# Design review: an antibody Fv against UPF0235 protein GX455_09535

The target is UPF0235 protein GX455_09535: MIRSGSEQSDSPALLTVKVVPGSSRTQVAGKLGDMIKIKIAAPPEKGKANECLIDFLSETLGCRRHDIQLVRGQSQPVKQLQIAGLSLETIRQRLGLPNAD

The starting Fv, with its heavy chain (HC) and light chain (LC) each numbered sequentially: VH: EVQLQESGPSLVKPSQTLSLTCSVTGDSVTSRQQSWIRKFPGNKLEYMGYILQAGVTGYHPSLKSRISITRDTSKNQHYLQLSSVTTEDTATYYCANGGLEYWGEGTLVTVSA VL: DIVLTQSPATLSVTPGDSVSLSCRASQSVYSYLHWYQQKSHESPRLLIKYANRLESGIPSRFSGSGSGTDFTLSINSVETEDFGMYFCQQTGSSPSTFGGGTKLEIK

Folding the sequences together gives this model.
Amino acid sequence: MIRSGSEQSDSPALLTVKVVPGSSRTQVAGKLGDMIKIKIAAPPEKGKANECLIDFLSETLGCRRHDIQLVRGQSQPVKQLQIAGLSLETIRQRLGLPNAD
Amino acid sequence: EVQLQESGPSLVKPSQTLSLTCSVTGDSVTSRQQSWIRKFPGNKLEYMGYILQAGVTGYHPSLKSRISITRDTSKNQHYLQLSSVTTEDTATYYCANGGLEYWGEGTLVTVSA
Amino acid sequence: DIVLTQSPATLSVTPGDSVSLSCRASQSVYSYLHWYQQKSHESPRLLIKYANRLESGIPSRFSGSGSGTDFTLSINSVETEDFGMYFCQQTGSSPSTFGGGTKLEIK
Repeated sequence: MIRSGSEQSDSPALLTVKVVPGSSRTQVAGKLGDMIKIKIAAPPEKGKANECLIDFLSETLGCRRHDIQLVRGQSQPVKQLQIAGLSLETIRQRLGLPNAD
Repeated sequence: EVQLQESGPSLVKPSQTLSLTCSVTGDSVTSRQQSWIRKFPGNKLEYMGYILQAGVTGYHPSLKSRISITRDTSKNQHYLQLSSVTTEDTATYYCANGGLEYWGEGTLVTVSA
Repeated sequence: DIVLTQSPATLSVTPGDSVSLSCRASQSVYSYLHWYQQKSHESPRLLIKYANRLESGIPSRFSGSGSGTDFTLSINSVETEDFGMYFCQQTGSSPSTFGGGTKLEIK
């Protein structure tokens, strides 16, 4: 709702997510190596899972939807997203995950 | 069903700190973004600030020196503190959840000597 | 701060009329514009998010349109339960701001 406007990154962060179906609630489900597992509670309609994922990330990270681009895996469970304006470290912190390395 | 309820004093004296509690039922206070909004006399709404799922906060710039939003996950509550209040802080205060899909009932706080 | 100007300030109608409420932003907020209803003695209720997404449980007579600076909330065939205040909110620029509201009242 209010964007954090001061934590800028010079290049977009690349986030790899594995979508895990079958949840009643969209939520982070942990790490799998460099990937982040996210449970998605989406309707069965086409494209709804991707819309749900982007909405979830926008709210959880405090950024706008168009700051998030799905760049690979439109129809695959493993997806890659680019996120503008936040470092990967900040993204992991806001997702409730420990920092990598 | 998610429900939110504000509680706290209805009357606060100038220069004091306004402290309000939002009690959340039907969901965890960490499952969604939590927000505070106030409505001034004359139907003007102001978005005051938020706390994200992982605990990061953001505040309206005009309030940044006086506002604090915190939470207690064991009580499933979040809190608003607004210091150094004046009569201009008289408003109905709401807590809200997520993308503002759920709102509390609102609590009127009057700042008066 | 982005100013949202809502017009008209008051709109008097008979149930069954179709109406449009305007919200104009002082600069582009893209599609990050949301609509709320607040009836007397109630809390605000989210109707539409992201300009045109109807929130679950909101009657289909409500719809939203627009992008950038010019947004419209439409109510097709107003019902008696629809009278009250309507507010727009932008989340495209920090800080998030609300419009001054439009009062929808019975003629």

Every structure and binding outcome here is computed, and none has been measured.

1. The edit is S to D at position 31 of the LC, in CDR-L1, where the serine makes no consistent contact with the target. The mutant is a better predicted binder than the starting design and becomes the baseline. LC D31 forms a salt bridge with target R65. The likely reason for the gain is that a carboxylate gives this arginine a charged partner, from a position that had no contact to lose.

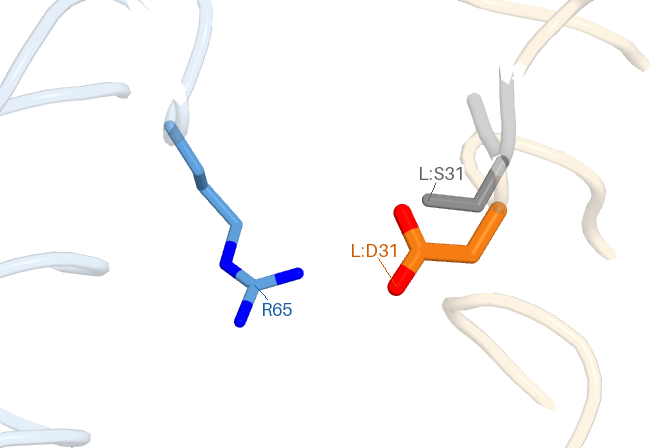
S to D at LC position 31 beside target R65, with the old side chain in gray, the new one in orange and the target in blue. Dashes in these pictures mark polar contacts in a single prediction; the text counts only contacts that most of the models share.

2. This mutant combines Q to T at position 33 and A to E at position 54 of the HC with G to W at position 92 of the LC. HC Q33, in CDR-H1, lies against target E59 and shares backbone-mediated hydrogen bonds with it. HC A54, in CDR-H2, rests on target R94, and the backbone of LC G92, in CDR-L3, hydrogen-bonds to target R64. The combination is predicted to be severely damaging, so the baseline stays. No reliable binding pose emerges. A shorter residue at HC 33 may lose the hold on E59, or the larger residues may not fit, but the effects cannot be separated.

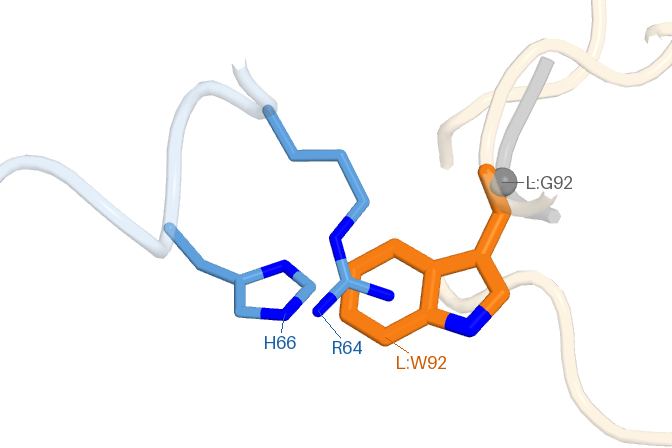
G to W at LC position 92, with the mutant overlaid on the earlier design's pose near target R64 and H66.

3. Both edits fall in CDR-L1 of the LC: Y to R at position 30 and Y to D at position 32. LC Y30 sits against target H66. LC Y32 lies across target R64, R65 and H66, hydrogen-bonding to the backbone of R65 and H66 and to the histidine itself. The pair is predicted to be advantageous, and both edits join the baseline. LC R30 keeps the contact with H66, LC D32 forms a salt bridge with R65, and LC Y50 now meets target D55. More negative charge beside R65 plausibly outweighs the lost tyrosine contacts, although neither edit is tested alone.

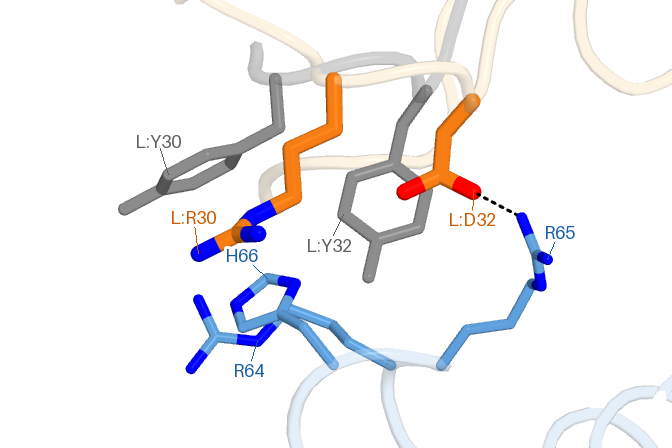
Y to R at LC position 30 and Y to D at LC position 32, with target R64, R65 and H66.

4. In CDR-H3, the edit is G to Q at position 98 of the HC. The glycine only grazes target E59. This mutant is a far poorer predicted binder and is dropped. HC Q98 presses against E59 and hydrogen-bonds to it, but the binder moves on the target. HC Q33 loses its hydrogen bond to the E59 backbone, and LC Y50 parts from target D55. There is probably little room for a side chain here, so the new contact comes at the expense of the existing fit.

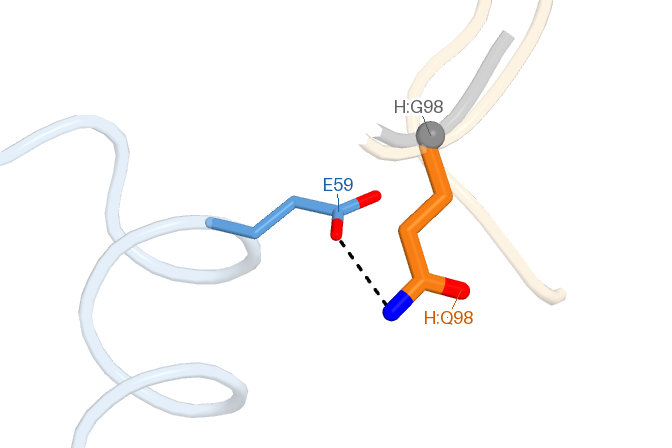
G to Q at HC position 98, next to target E59.

5. The edits are L to Q at position 52 of the HC, with R to L at position 30 and R to H at position 53 of the LC. HC L52, in CDR-H2, nestles against target L61, G62 and R94, while LC R30 touches target H66. LC R53, in CDR-L2, forms salt bridges with target E51 and D55, though it also lies near the positive target R65. Together the edits are predicted to be highly damaging, and none is kept. LC L30 still touches H66, but HC Q52 only skims the surface and LC H53 finds no stable partner. Also gone are the HC Q33 bond to the target E59 backbone, the LC D32 bridge to R65 and the LC Y50 contact with D55. Losing the leucine's nonpolar packing, the charge at LC 53, or both is the likeliest cause.

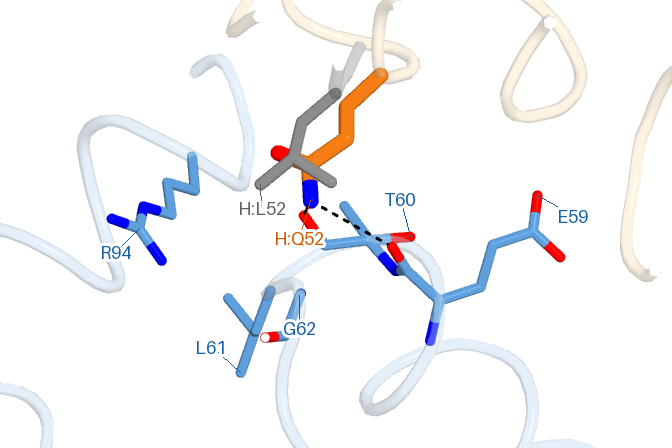
L to Q at HC position 52, among target E59, T60, L61, G62 and R94.

6. The edit is Y to R at position 50 of the LC, where the CDR-L2 tyrosine leans on target D55 and R65. It is predicted to be tolerated, with no clear gain, and the baseline keeps the tyrosine. LC R50 forms salt bridges with target E51 and D55 while lying against the like-charged R65. The pose changes and LC R30 gains a hydrogen bond to target H66, but LC D31 and D32 lose their bridges to R65, and LC R53 loses its bridge to D55. The new charge pairs appear merely to replace the old ones.

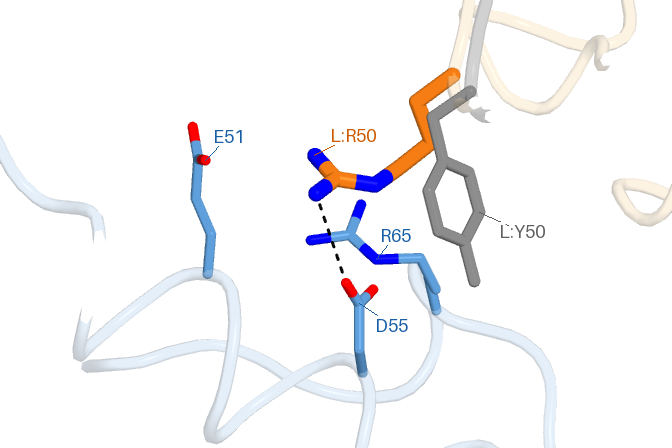
Y to R at LC position 50, with target E51, D55 and R65.

7. This mutant carries R to K at position 32 and L to I at position 52 of the HC, plus Y to F at position 50 of the LC. HC R32, in CDR-H1, forms a salt bridge with target E59. HC L52 contacts target L61, G62 and R94, and LC Y50 contacts target D55 and R65. The result is a much poorer predicted binder, and the baseline stands. The mutant cannot be placed on the target with confidence. Each edit preserves the general character of its residue, which suggests that exact shape or hydrogen bonding matters at one or more of these sites.

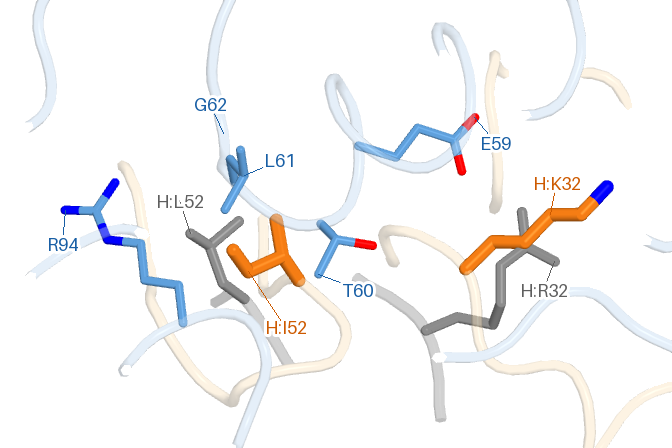
L to I at HC position 52 and R to K at HC position 32, with target E59, T60, L61, G62 and R94.

8. G to K at position 99 of the HC comes with R to T at position 30 of the LC. HC G99, in CDR-H3, has only a glancing contact with target E59, and LC R30 rests on target H66. Predicted binding is essentially unchanged, so the edits are tolerated but not adopted. HC K99 lies along E59 and hydrogen-bonds to target S58. LC T30 scarcely reaches H66, and LC D32 loses its bridge to target R65. A gain on the HC may offset a loss on the LC, or both edits may matter little.

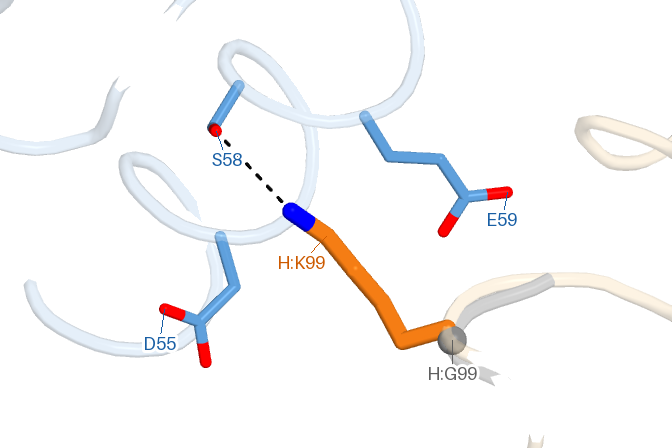
G to K at HC position 99, near target D55, S58 and E59.

9. The edits are R to S at position 32 of the HC and R to E at position 53 of the LC. Both arginines pair with acidic residues on a target helix, HC R32 with E59 and LC R53 with E51 and D55. Replacing them is predicted to be very damaging, and the baseline retains both. HC S32 hardly meets E59, and LC E53 pairs with target R65 instead. LC D32 loses its own bridge to R65 and LC Y50 leaves D55, although the LC G92 backbone gains a hydrogen bond to target R64. The new contacts probably cannot make up for taking positive partners away from the acidic helix.

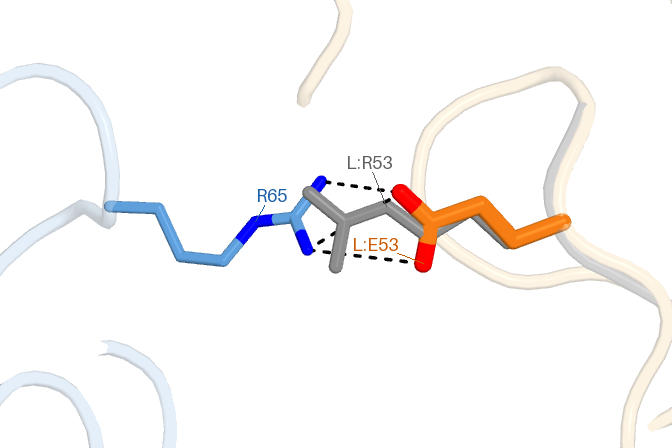
R to E at LC position 53 beside target R65, with the old binder overlaid on the new pose.

10. Here the HC takes R to K at position 32 and A to D at position 54, and the LC takes D to E at position 31. In the baseline, HC R32 pairs with target E59, HC A54 touches target R94, and LC D31 pairs with target R65. This is a far poorer predicted binder and is set aside. With no trustworthy pose, contacts cannot explain the result. Lysine at HC 32 recurs from mutant 7 and an acid at HC 54 from mutant 2, making both suspect without isolating either.

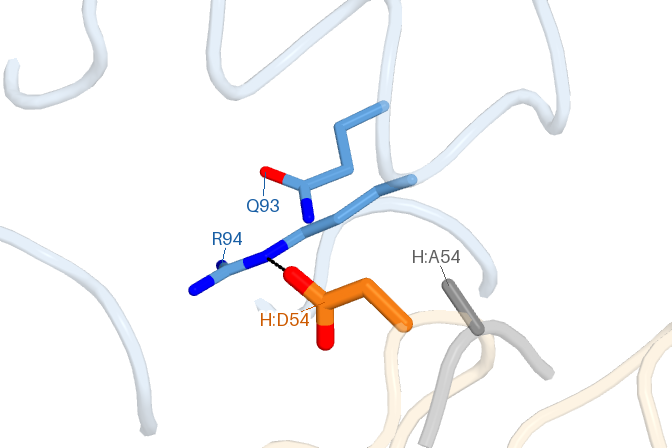
A to D at HC position 54, with target Q93 and R94.

11. The single edit is R to K at position 30 of the LC, where the arginine lies against target H66. Lysine is predicted to be tolerated, about level with the baseline, which keeps arginine. LC K30 preserves the H66 contact. The LC G92 backbone bond to target R64 appears, while the LC D32 bridge to target R65 and the LC Y50 contact with target D55 disappear. The contact with H66 does not seem to need arginine's particular head group.

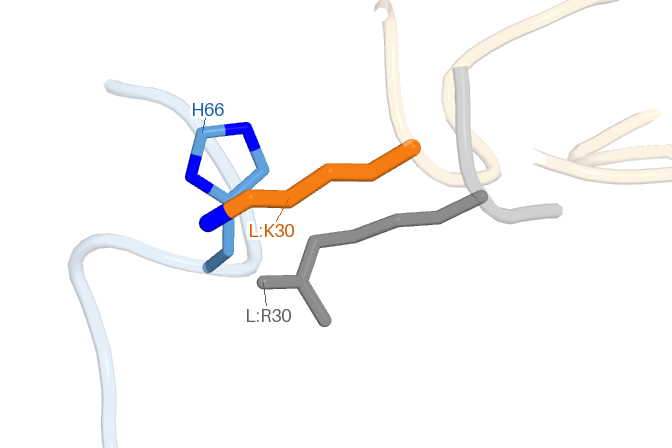
R to K at LC position 30, next to target H66.

12. This mutant has G to N at position 98 of the HC and G to N at position 92 of the LC. HC G98 brushes target E59, and LC G92 lightly touches target R64 and H66. The pair is predicted to be damaging, so both glycines remain. HC N98 sits against E59 and hydrogen-bonds to it, while LC N92 makes only faint contact with R64. Those contacts do not explain the decline. It fits the preference for glycine at HC 98 suggested by mutant 4, though the LC edit may contribute.

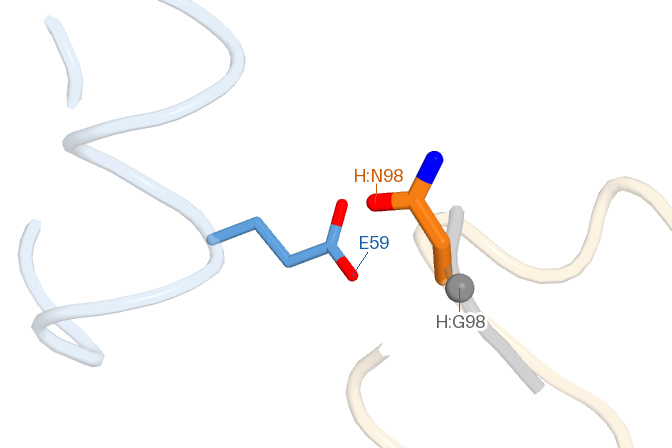
G to N at HC position 98, beside target E59.

13. The edit is D to E at position 27 of the HC, a CDR-H1 residue that only just reaches target R25 in the baseline. The mutant is neither a better nor a poorer predicted binder, and the aspartate stays. HC E27 has no lasting target contact despite its extra length. HC V56 leaves target R94, LC D32 loses its bridge to target R65, and LC Y50 leaves target D55, while the LC G92 backbone bonds to target R64. The R25 contact appears to be peripheral.

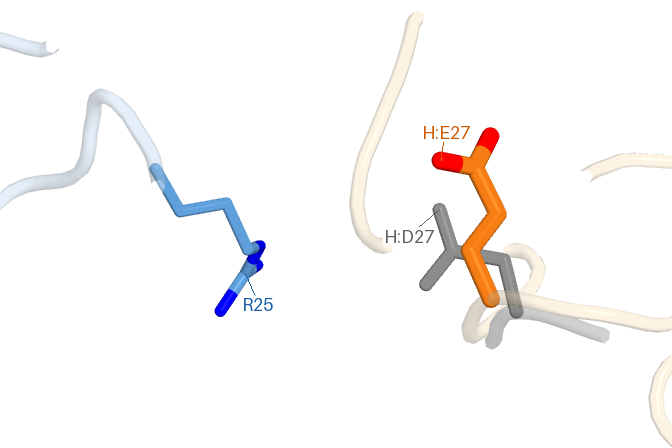
D to E at HC position 27, with target R25.

14. L to W at position 52 of the HC is paired with R to Y at position 53 of the LC. The leucine fits against target L61, G62 and R94, and the arginine bridges to target E51 and D55. These edits are predicted to be strongly damaging and are not carried forward. The prediction yields no dependable arrangement of the complex. Tryptophan may be too bulky for the leucine's site, and tyrosine cannot supply the arginine's charge, so either could be responsible.

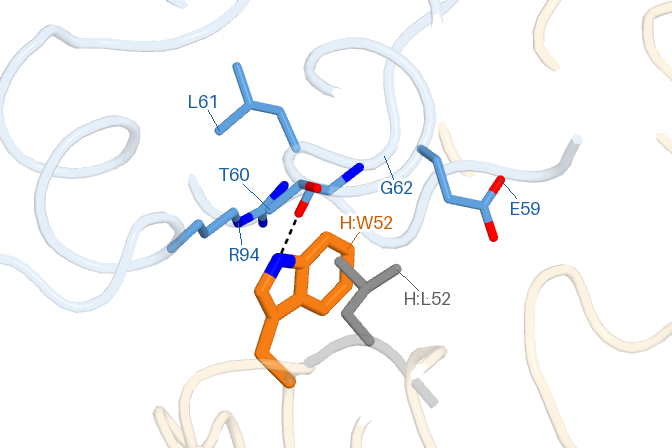
L to W at HC position 52, among target E59, T60, L61, G62 and R94.

15. The edits are Q to N at position 34 and G to M at position 99 of the HC, with E to M at position 55 of the LC. HC Q34, in CDR-H1, and LC E55, in CDR-L2, have no regular target contact, and HC G99 just brushes target E59. The mutant is a better predicted binder, and all three edits enter the baseline. HC M99 lies against E59, while HC N34 and LC M55 still lack a steady partner. The pose adjusts, with the LC G92 backbone bonding to target R64 and LC Y50 leaving target D55. Methionine's flexible chain plausibly adds packing along the glutamate, but the other edits could act indirectly, through loop shape or reduced negative charge.

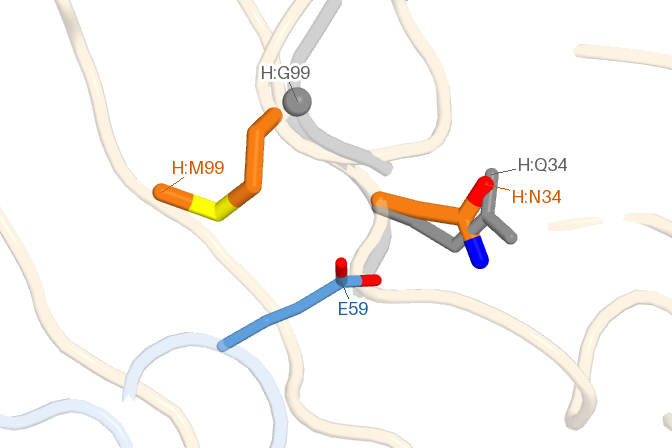
G to M at HC position 99 and Q to N at HC position 34, with target E59.

Mutant 15 is the best design overall, a far better predicted binder than the start, with a confidently modelled interface. It carries HC N34 and M99 and LC R30, D31, D32 and M55.

Its sequence is: VH: EVQLQESGPSLVKPSQTLSLTCSVTGDSVTSRQNSWIRKFPGNKLEYMGYILQAGVTGYHPSLKSRISITRDTSKNQHYLQLSSVTTEDTATYYCANGMLEYWGEGTLVTVSA VL: DIVLTQSPATLSVTPGDSVSLSCRASQSVRDDLHWYQQKSHESPRLLIKYANRLMSGIPSRFSGSGSGTDFTLSINSVETEDFGMYFCQQTGSSPSTFGGGTKLEIK

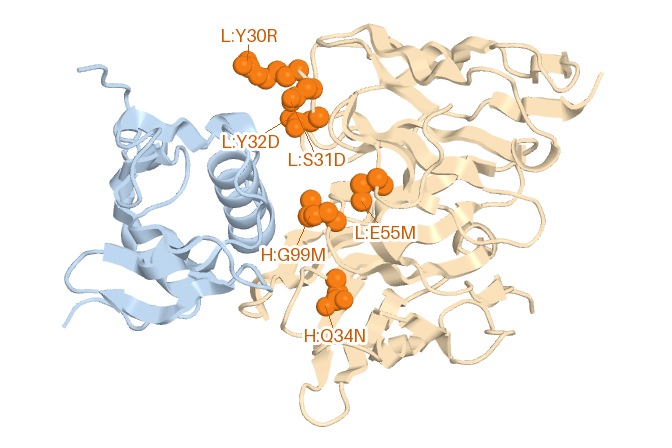
The whole final complex, with the target in pale blue, the binder in pale orange and the side chains that differ from the start as orange spheres.

The predictions favor a binder that matches neighboring charges on the target: the acidic helix bearing E51, D55 and E59, and the basic R65. Aspartate at LC 31, paired with R65, is the only gain traced to a single edit. Aspartate at LC 32 is favored together with arginine at LC 30, but its salt bridge comes and goes and is absent from the final model. At LC 30, either arginine or lysine serves against target H66.

Along the acidic helix, the predictions favor arginine at LC 53 for target E51 and D55, and arginine at HC 32 with glutamine at HC 33 for target E59. HC 99 accepts a long, flexible side chain against E59, with methionine in the best design. Nearby, HC Q53 hydrogen-bonds to target T60, and the modestly sized nonpolar HC L52, A54 and V56 gather around target R94.

The clearest thing to avoid is replacing glycine at HC 98, where glutamine is predicted to be very damaging even though it adds a hydrogen bond. Every mutant that alters HC R32, Q33, L52 or A54, or LC R53, is also a far poorer predicted binder, although that evidence comes entirely from combined edits. An extra arginine at LC 50 only exchanges one set of salt bridges for another. On this target, the predictions favor adding contacts that leave the existing hold on E59 and R65 intact.